Student: The target is the acyl carrier protein AcpXL from Pseudomonadota: MSTTFDKVAKIIADTSEIDIDTITPESHTIDDLGIDSLDFLDIVFAIDKEFGIKVPLEKWTQEVNDGKASTDDYFVMKNLCAKIDALVAAKTA

The starting binder is a nanobody: QLQLVESGGGLVQAGGSMRLSCAASRNSLDVYVGWHRQAPGKQRELVAKIFFFRTEYADSVKGRFTISRDNTKNTVYLQMNSLKVEDTAVYYCAAFDSSERQLYWGQGTQVTVSS

Structure prediction before any mutation:
């Protein structure tokens, strides 16, 4: 049985050649893990496929621009996973 | 599809300045825009980018180059100061189109820095 965190961590490790054992819920995907911006986009595409969702990247950037969110809300693993869980729940509602 | 057109390249003396422009055919600059360059016989490398409103630069250009954008004109800029011969390359812009979920590249503009 895989959690959202386990699935996302595997996607990250496979895409970015990062040791999966270094990924924690508190890891910042850019600042701590050093994931390149373009690899992050590829990770999002893999997340879309794995979870059957469409991550709304333009909406997320707009929320950061409007001051309604910080980049940590999307780049820190636990927050990213919570956003994914919410998107999955909204799809089935 | 998104089209990106670079302009502003040309010949410049070392120590000089130049500004590149990249015009997008529609509003698509919010998620990712970047400038990359490729010198002859080298791999394409990142120069500067804006991703989720975070700006990053290659170490080789920090303090000399500035990326900016004007979303009202769908245009991203690269201001290049204190140019060096090593900056000679074809400069490409890239942007992520959220509606097509695809990264697009311009055709490139040549920058040649002479001593």
């Amino acid at each position: 049985m895989s959690t959202t965190f386990d699935k996302v961590a595997k996607i990250i490790a496979d895409t970015s050649e990062i040791d999966i054992d270094t990924i924690t819920p508190e890891s910042h995907t850019i600042d701590d893990l050093g994931i390149d911006s373009l690899d992050f986009l590829d990770i999002v595409f893999a997340i879309d496929k794995e979870f059957g969702i469409k991550v709304p990247l333009e909406k997320w950037t707009q929320e950061v621009n409007d001051g309604k969110a910080s980049t940590d809300d999307y780049f820190v693993m636990k927050n990213l996973c919570a956003k994914i869980d919410a998107l999955v729940a909204a799809k089935t509602a | 599809q998104l089209q990106l057109v670079e302009s502003g390249g040309g010949l410049v003396q070392a120590g000089g300045s130049m500004r590149l422009s990249c015009a997008a055919s529609r509003n698509s600059l919010d998620v990712y825009v970047g400038w990359h360059r490729q010198a002859p016989g080298k791999q394409r490398e990142l120069v500067a980018k804006i991703f989720f409103f975070r700006t990053e630069y290659a170490d080789s250009v920090k303090g000399r180059f500035t990326i900016s954008r004007d979303n009202t004109k769908n245009t991203v800029y690269l201001q290049m100061n204190s140019l060096k011969v090593e900056d000679t390359a074809v400069y490409y812009c890239a942007a992520f189109d959220s509606s097509e979920r695809q990264l697009y590249w311009g055709q490139g503009t040549q920058v040649t820095v002479s001593s």

Where do they meet?

Tutor: On a mostly helical surface. Numbering each chain sequentially, the target offers hydrophobic L38, F40, L41, V44, F45, L57, W60 and F75, along with acidic D31, D36, D48 and E58. All three binder loops take part: V31 and Y32 in CDR1; K49, F51, F52, F53 and R54 in CDR2; and F96, S98, R101 and L103 in CDR3. All structures and binding outcomes here are computed predictions, not assay measurements.

Student: What happens with the binder swaps L29->V + S98->A + R101->Y?

Tutor: Predicted binding is improved, and this becomes the parent sequence, the base for further swaps. Binder R101 lies against target F45, forms a salt bridge with D48 and hydrogen-bonds to the V55 backbone. Tyrosine instead covers target V44, F45 and L57 and hydrogen-bonds to the F45 backbone. Binder A98 keeps serine's contact with target E58 and adds a backbone hydrogen bond to K54, while binder position 29 has no steady contact either way. Covering more hydrophobic surface may help, but no single swap can take the credit.

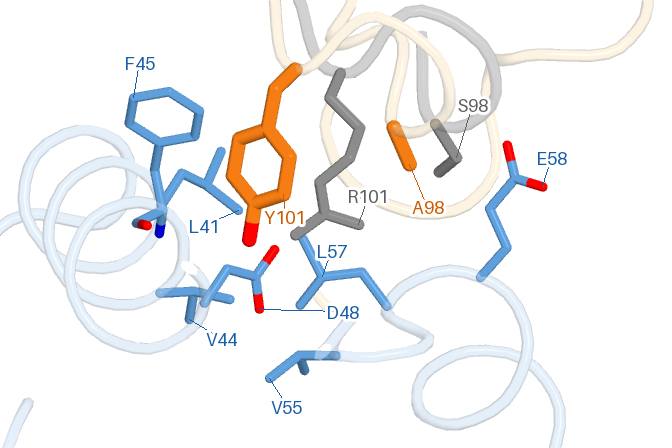
R101->Y and S98->A near target V44, F45, D48, L57 and E58, with old side chains gray, new ones orange and target residues blue. Dashes in these pictures mark polar contacts in a single prediction; the description keeps to bonds found in a majority of the models.

Student: And Y32->F + F52->W + F53->W?

Tutor: Predicted affinity falls sharply, so the parent sequence stays. The binder shifts, with its residue 53 moving from target T61 and N65 to H28, I30 and T71. Binder W52 trades target Y74 for V64, and binder F32 adds target L41. Binder V29 gains contacts, but the salt bridge from binder K49 to target D36 is lost. The bulkier tryptophans may not fit the original arrangement, though the swaps are not separated.

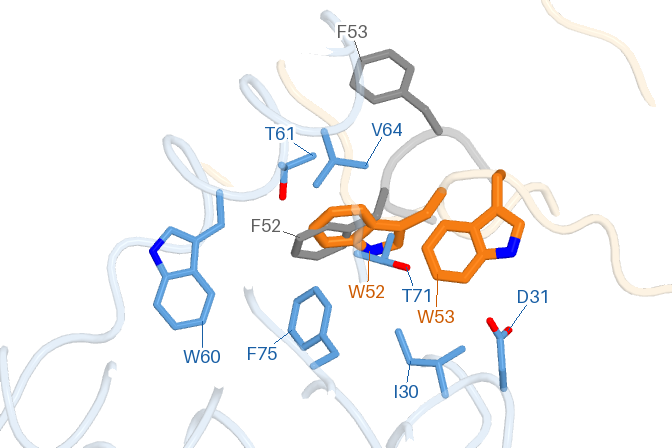
F52->W and F53->W with target I30, W60, T61, V64 and T71.

Student: What about D30->N in CDR1?

Tutor: It ranks lower. Aspartate only grazes target T61 and Q62, and asparagine is similarly peripheral, brushing E58 and N65 as well. In CDR2, binder F51 loses target F75, and binder F52 exchanges target W60 and Y74 for I30 and F40. That rearrangement may be the cost, but the contacts don't show why removing this charge causes it.

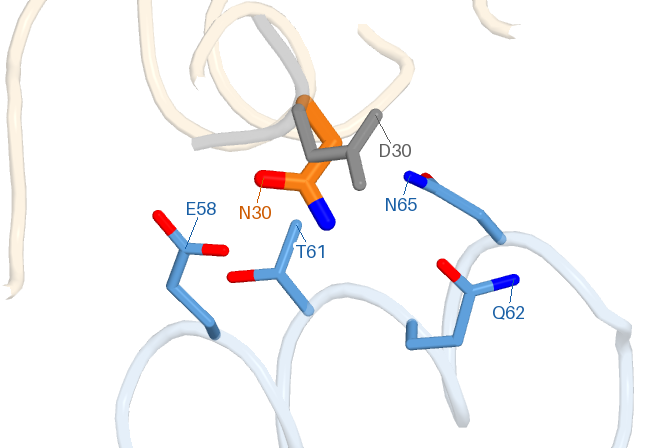
D30->N beside target E58, T61, Q62 and N65.

Student: How does Y101->P fare?

Tutor: The design is predicted to bind more weakly. Proline still touches target F45 but gives up V44, L57 and the hydrogen bond. Binder F96 picks up target F45 too, apparently without making up the difference. Proline's small ring probably cannot span this patch, and it also constrains the loop's backbone.

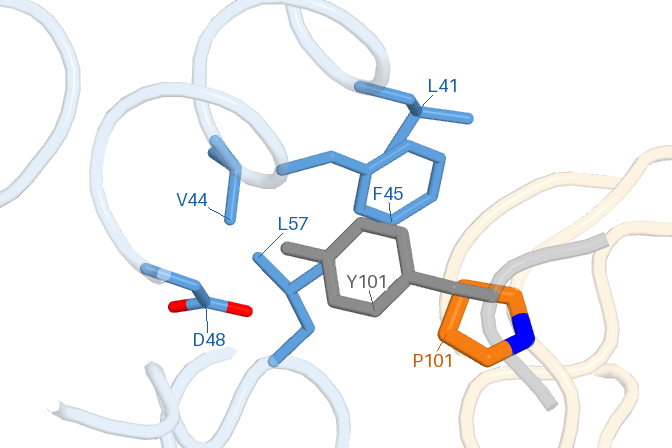
Y101->P near target V44, F45 and L57.

Student: What does Y32->L do?

Tutor: Predicted binding is reduced. Tyrosine rests on target S37 and L38, whereas leucine sits on S37 and L41. Some contacts appear elsewhere, but binder F51 loses target L41 and F75. One inference is that tyrosine both covers L38 on the target and helps keep CDR2 seated.

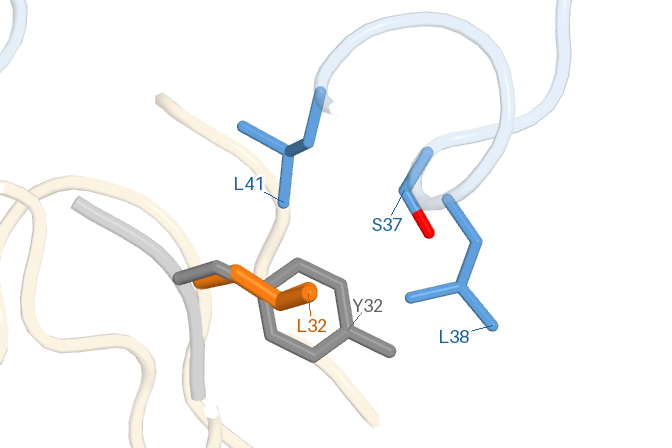
Y32->L with target S37, L38 and L41.

Student: And the round with Y101->L?

Tutor: It ranks far lower. The binder can no longer be placed reliably, so there are no new contacts to read. Hydrophobicity alone seems insufficient here: leucine lacks the flat ring and the hydroxyl that tyrosine brings to target V44, F45 and L57. Why it fares worse than proline is unexplained.

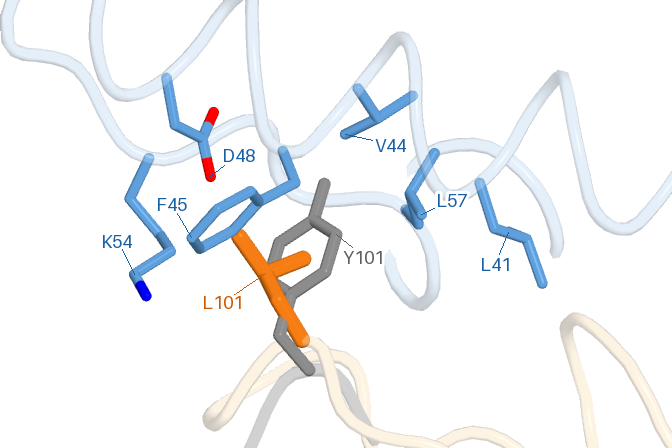
Y101->L with target V44, F45, D48 and L57.

Student: What comes of F51->I?

Tutor: Predicted affinity decreases steeply, and the binding arrangement becomes uncertain. In the parent sequence, F51 nestles among target S37, F40, L41 and F75. Isoleucine is shorter and branches near the backbone, so it probably cannot fill that partly aromatic space as a phenyl ring does.

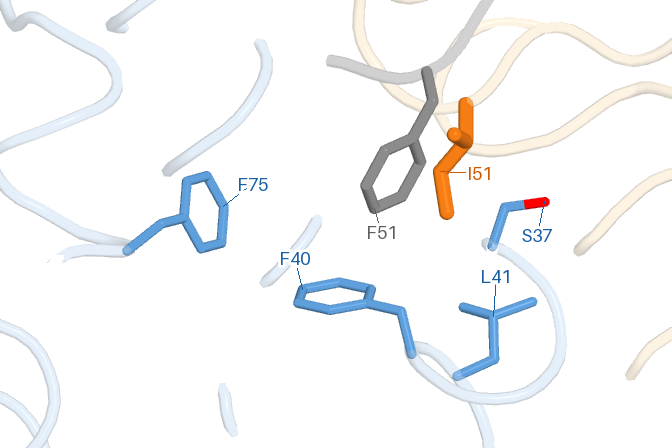
F51->I among target S37, F40, L41 and F75.

Student: How about K49->R?

Tutor: Predicted affinity falls. Arginine keeps the salt bridge to target D36 and still touches S37, but lysine's hydrogen bond to S37 is gone. Farther away, binder A98 loses its backbone bond to target K54, and binder R54 leaves target T71. With the charge preserved, the likely difference is geometry: lysine's compact amino group may serve both partners better than arginine's broad tip.

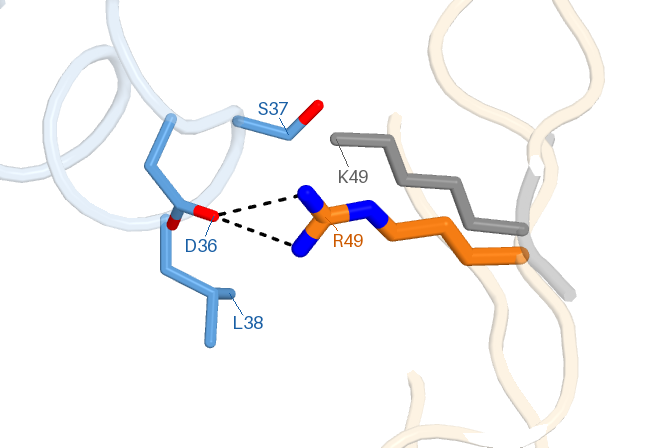
K49->R beside target D36, S37 and L38.

Student: What happens with F53->G?

Tutor: Predicted affinity rises, and G53 joins the parent sequence. Phenylalanine leans on target T61 and N65, while glycine scarcely reaches N65. Meanwhile, binder A98 gains target L57. A large hydrophobic ring may earn little against those two polar side chains, and glycine could let the loop turn with less strain, though the contacts alone don't establish that.

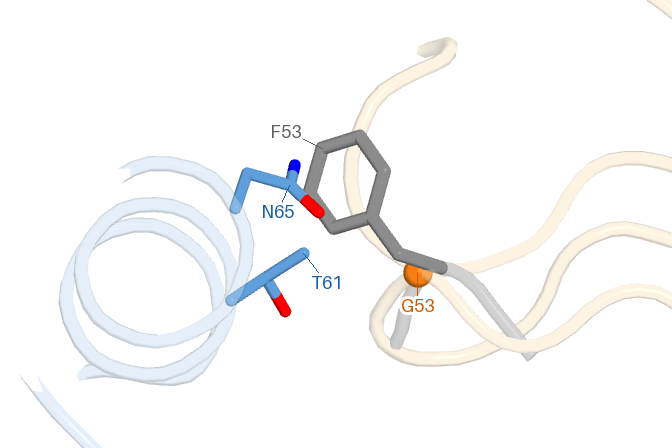
F53->G near target T61 and N65.

Student: And F51->I + F52->L + Y101->E?

Tutor: Predicted binding is greatly reduced, with no dependable placement of the binder. Three interface rings go at once, including binder F52, which lies against target L57, W60, T61, Y74 and F75. Glutamate also puts a negative charge where tyrosine now hydrogen-bonds to target D48. Since F51->I is very damaging alone, the cost of the other two is unknown.

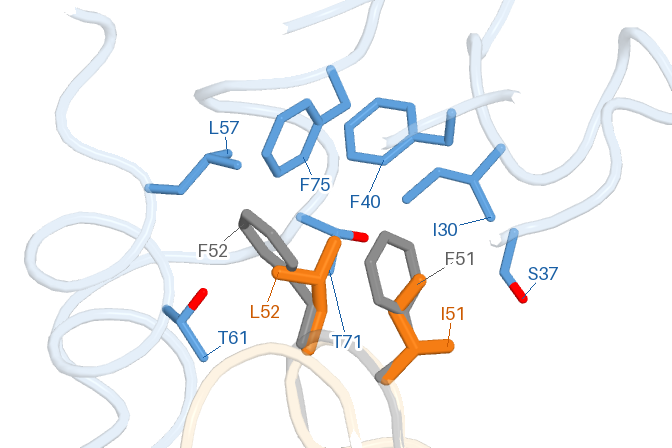
F52->L and F51->I with target S37, F40, L57, T61 and F75.

Student: What about V31->P + Y32->E + Y101->K?

Tutor: This design is predicted to bind much more weakly. Binder residue 31 moves from target L57 and E58 to L41. Binder E32 hydrogen-bonds to target S37 but no longer covers L38. Binder K101 retains only target F45, losing V44, L57 and the bond to D48. Charged side chains plausibly suit these hydrophobic patches poorly, but the round cannot divide the blame.

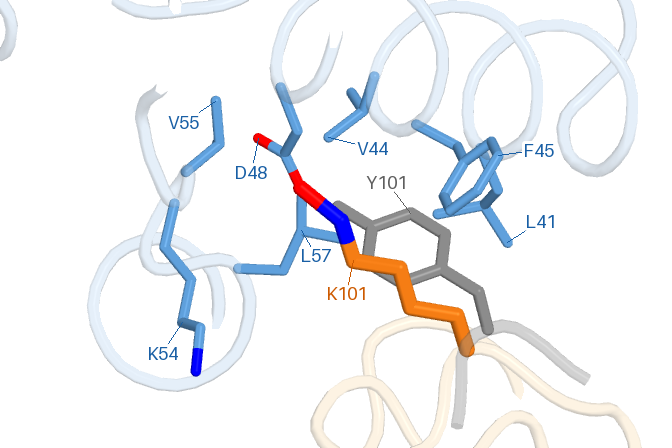
Y101->K near target V44, F45, D48 and L57.

Student: How does D30->Y + F52->D + G53->H turn out?

Tutor: It ranks far lower, and no trustworthy complex emerges. Binder D30 and G53 hardly meet the target in the parent sequence, whereas F52 is extensively packed. Placing aspartate by target L57, W60 and F75 is the natural suspect, because burying a charge is costly, but the added bulk at the other two positions could also matter.

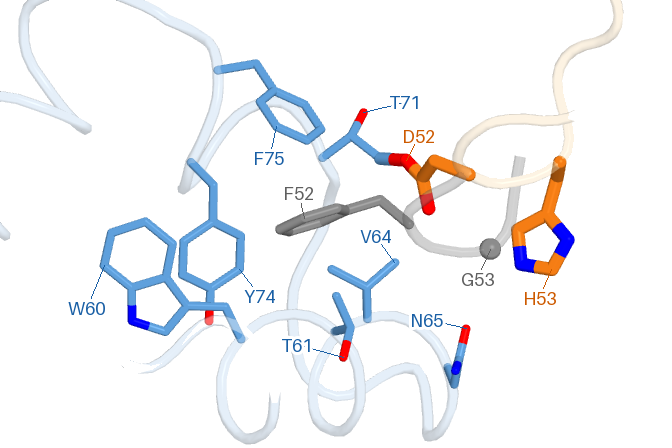
F52->D and G53->H with target W60, T61, N65, Y74 and F75.

Student: What does V31->P do alone?

Tutor: Predicted binding is essentially unchanged, and the parent sequence keeps valine. Proline again trades target L57 and E58 for L41, while binder V29 settles against target T61 and Q62, perhaps compensating. This suggests that the earlier loss with proline present owes more to Y32->E, Y101->K or the combination.

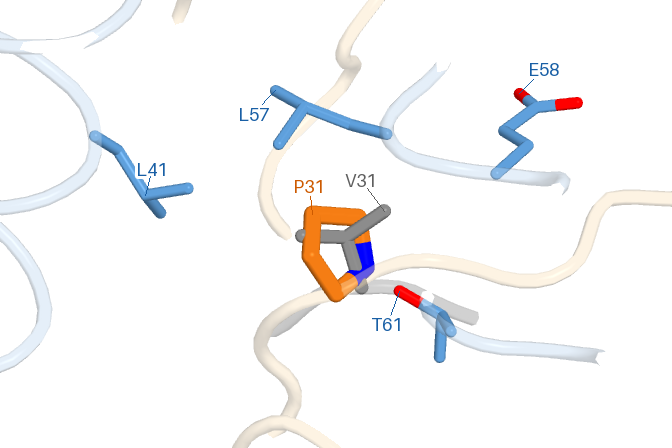
V31->P near target L41, L57, E58 and T61.

Student: And F96->L in CDR3?

Tutor: Predicted affinity decreases. Both side chains touch target L41, but despite some gains elsewhere, binder F51 loses target L41 and binder A98 loses target L57. The ring may support the packing around it in a way the smaller leucine cannot.

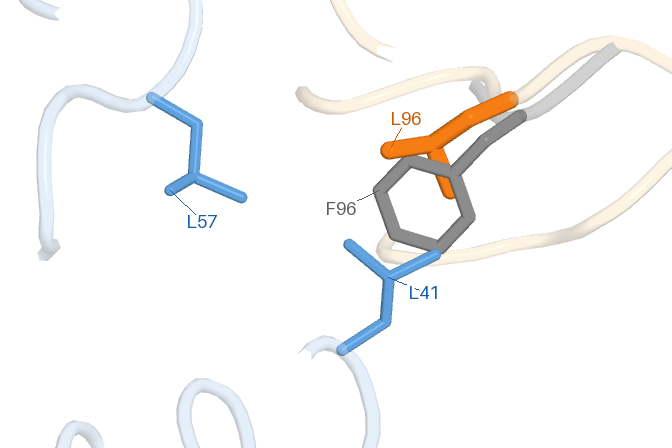
F96->L beside target L41 and L57.

Student: What comes of E100->D?

Tutor: The design is predicted to bind more tightly, so D100 enters the parent sequence. Neither residue makes a lasting contact with the target, so contacts don't explain the gain. A shorter side chain with the same charge might favor a useful CDR3 shape, but that is conjecture.

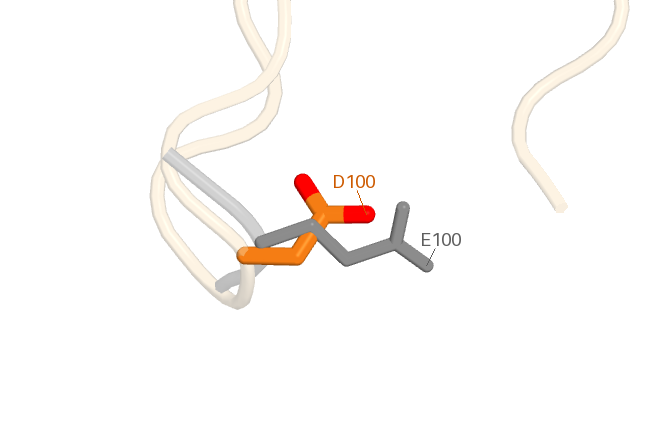
E100->D, with no target residue close enough to be drawn.

Student: How about F96->M?

Tutor: Predicted affinity falls a long way, and phenylalanine stays. In this parent sequence F96 touches target L41 and L57, and methionine reaches both too. Neighboring contacts change, with binder S99 and Y101 engaging target K54, but nothing clearly accounts for so large a drop. Together with leucine's result, it suggests that the position needs a rigid, flat ring.

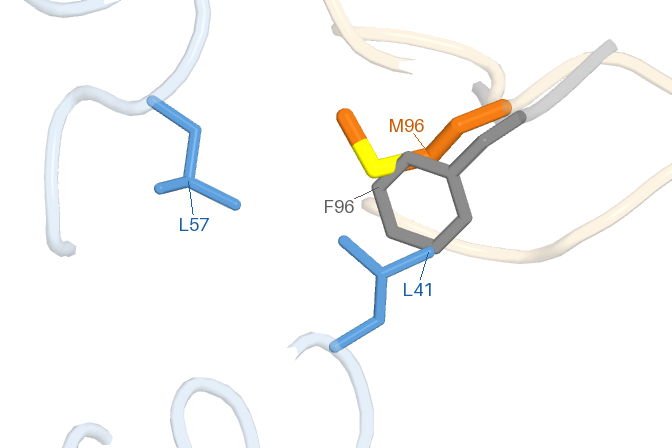
F96->M beside target L41 and L57.

Student: Which design is best overall?

Tutor: The one carrying L29->V + F53->G + S98->A + E100->D + R101->Y. It ranks far higher than the start, and its interface is confidently predicted. Its sequence is: QLQLVESGGGLVQAGGSMRLSCAASRNSVDVYVGWHRQAPGKQRELVAKIFFGRTEYADSVKGRFTISRDNTKNTVYLQMNSLKVEDTAVYYCAAFDASDYQLYWGQGTQVTVSS

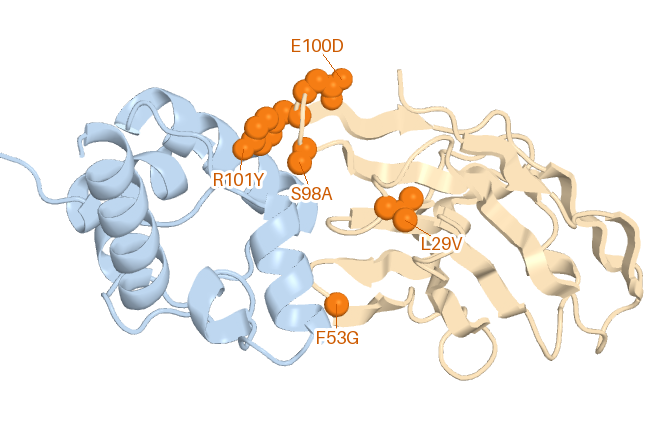
The whole final complex, with the target pale blue, the binder pale orange and side chains that differ from the start as orange spheres.

Student: So what does this target want from a binder?

Tutor: The predictions favor aromatic rings over its hydrophobic helical surface. Binder F51 meets target F40, L41 and F75; binder F96 meets target L41 and L57; binder Y101 covers target V44, F45 and L57; and binder Y32 covers target S37 and L38. Every aliphatic replacement tried alone at these positions ranks lower. Binder F52, against target L57, W60 and F75, also looks central, though it is only ever changed alongside other residues.

Among the polar contacts, the predictions favor lysine at binder 49 for target D36 and S37, while binder R54, never varied, pairs with target D31. At the margins of the binder they prefer glycine at 53 and aspartate at 30 and 100, and accept valine or proline at 31. They argue against trading the central rings for aliphatic side chains and, less certainly because those swaps come in groups, against putting charges in their place or crowding CDR2 with tryptophans.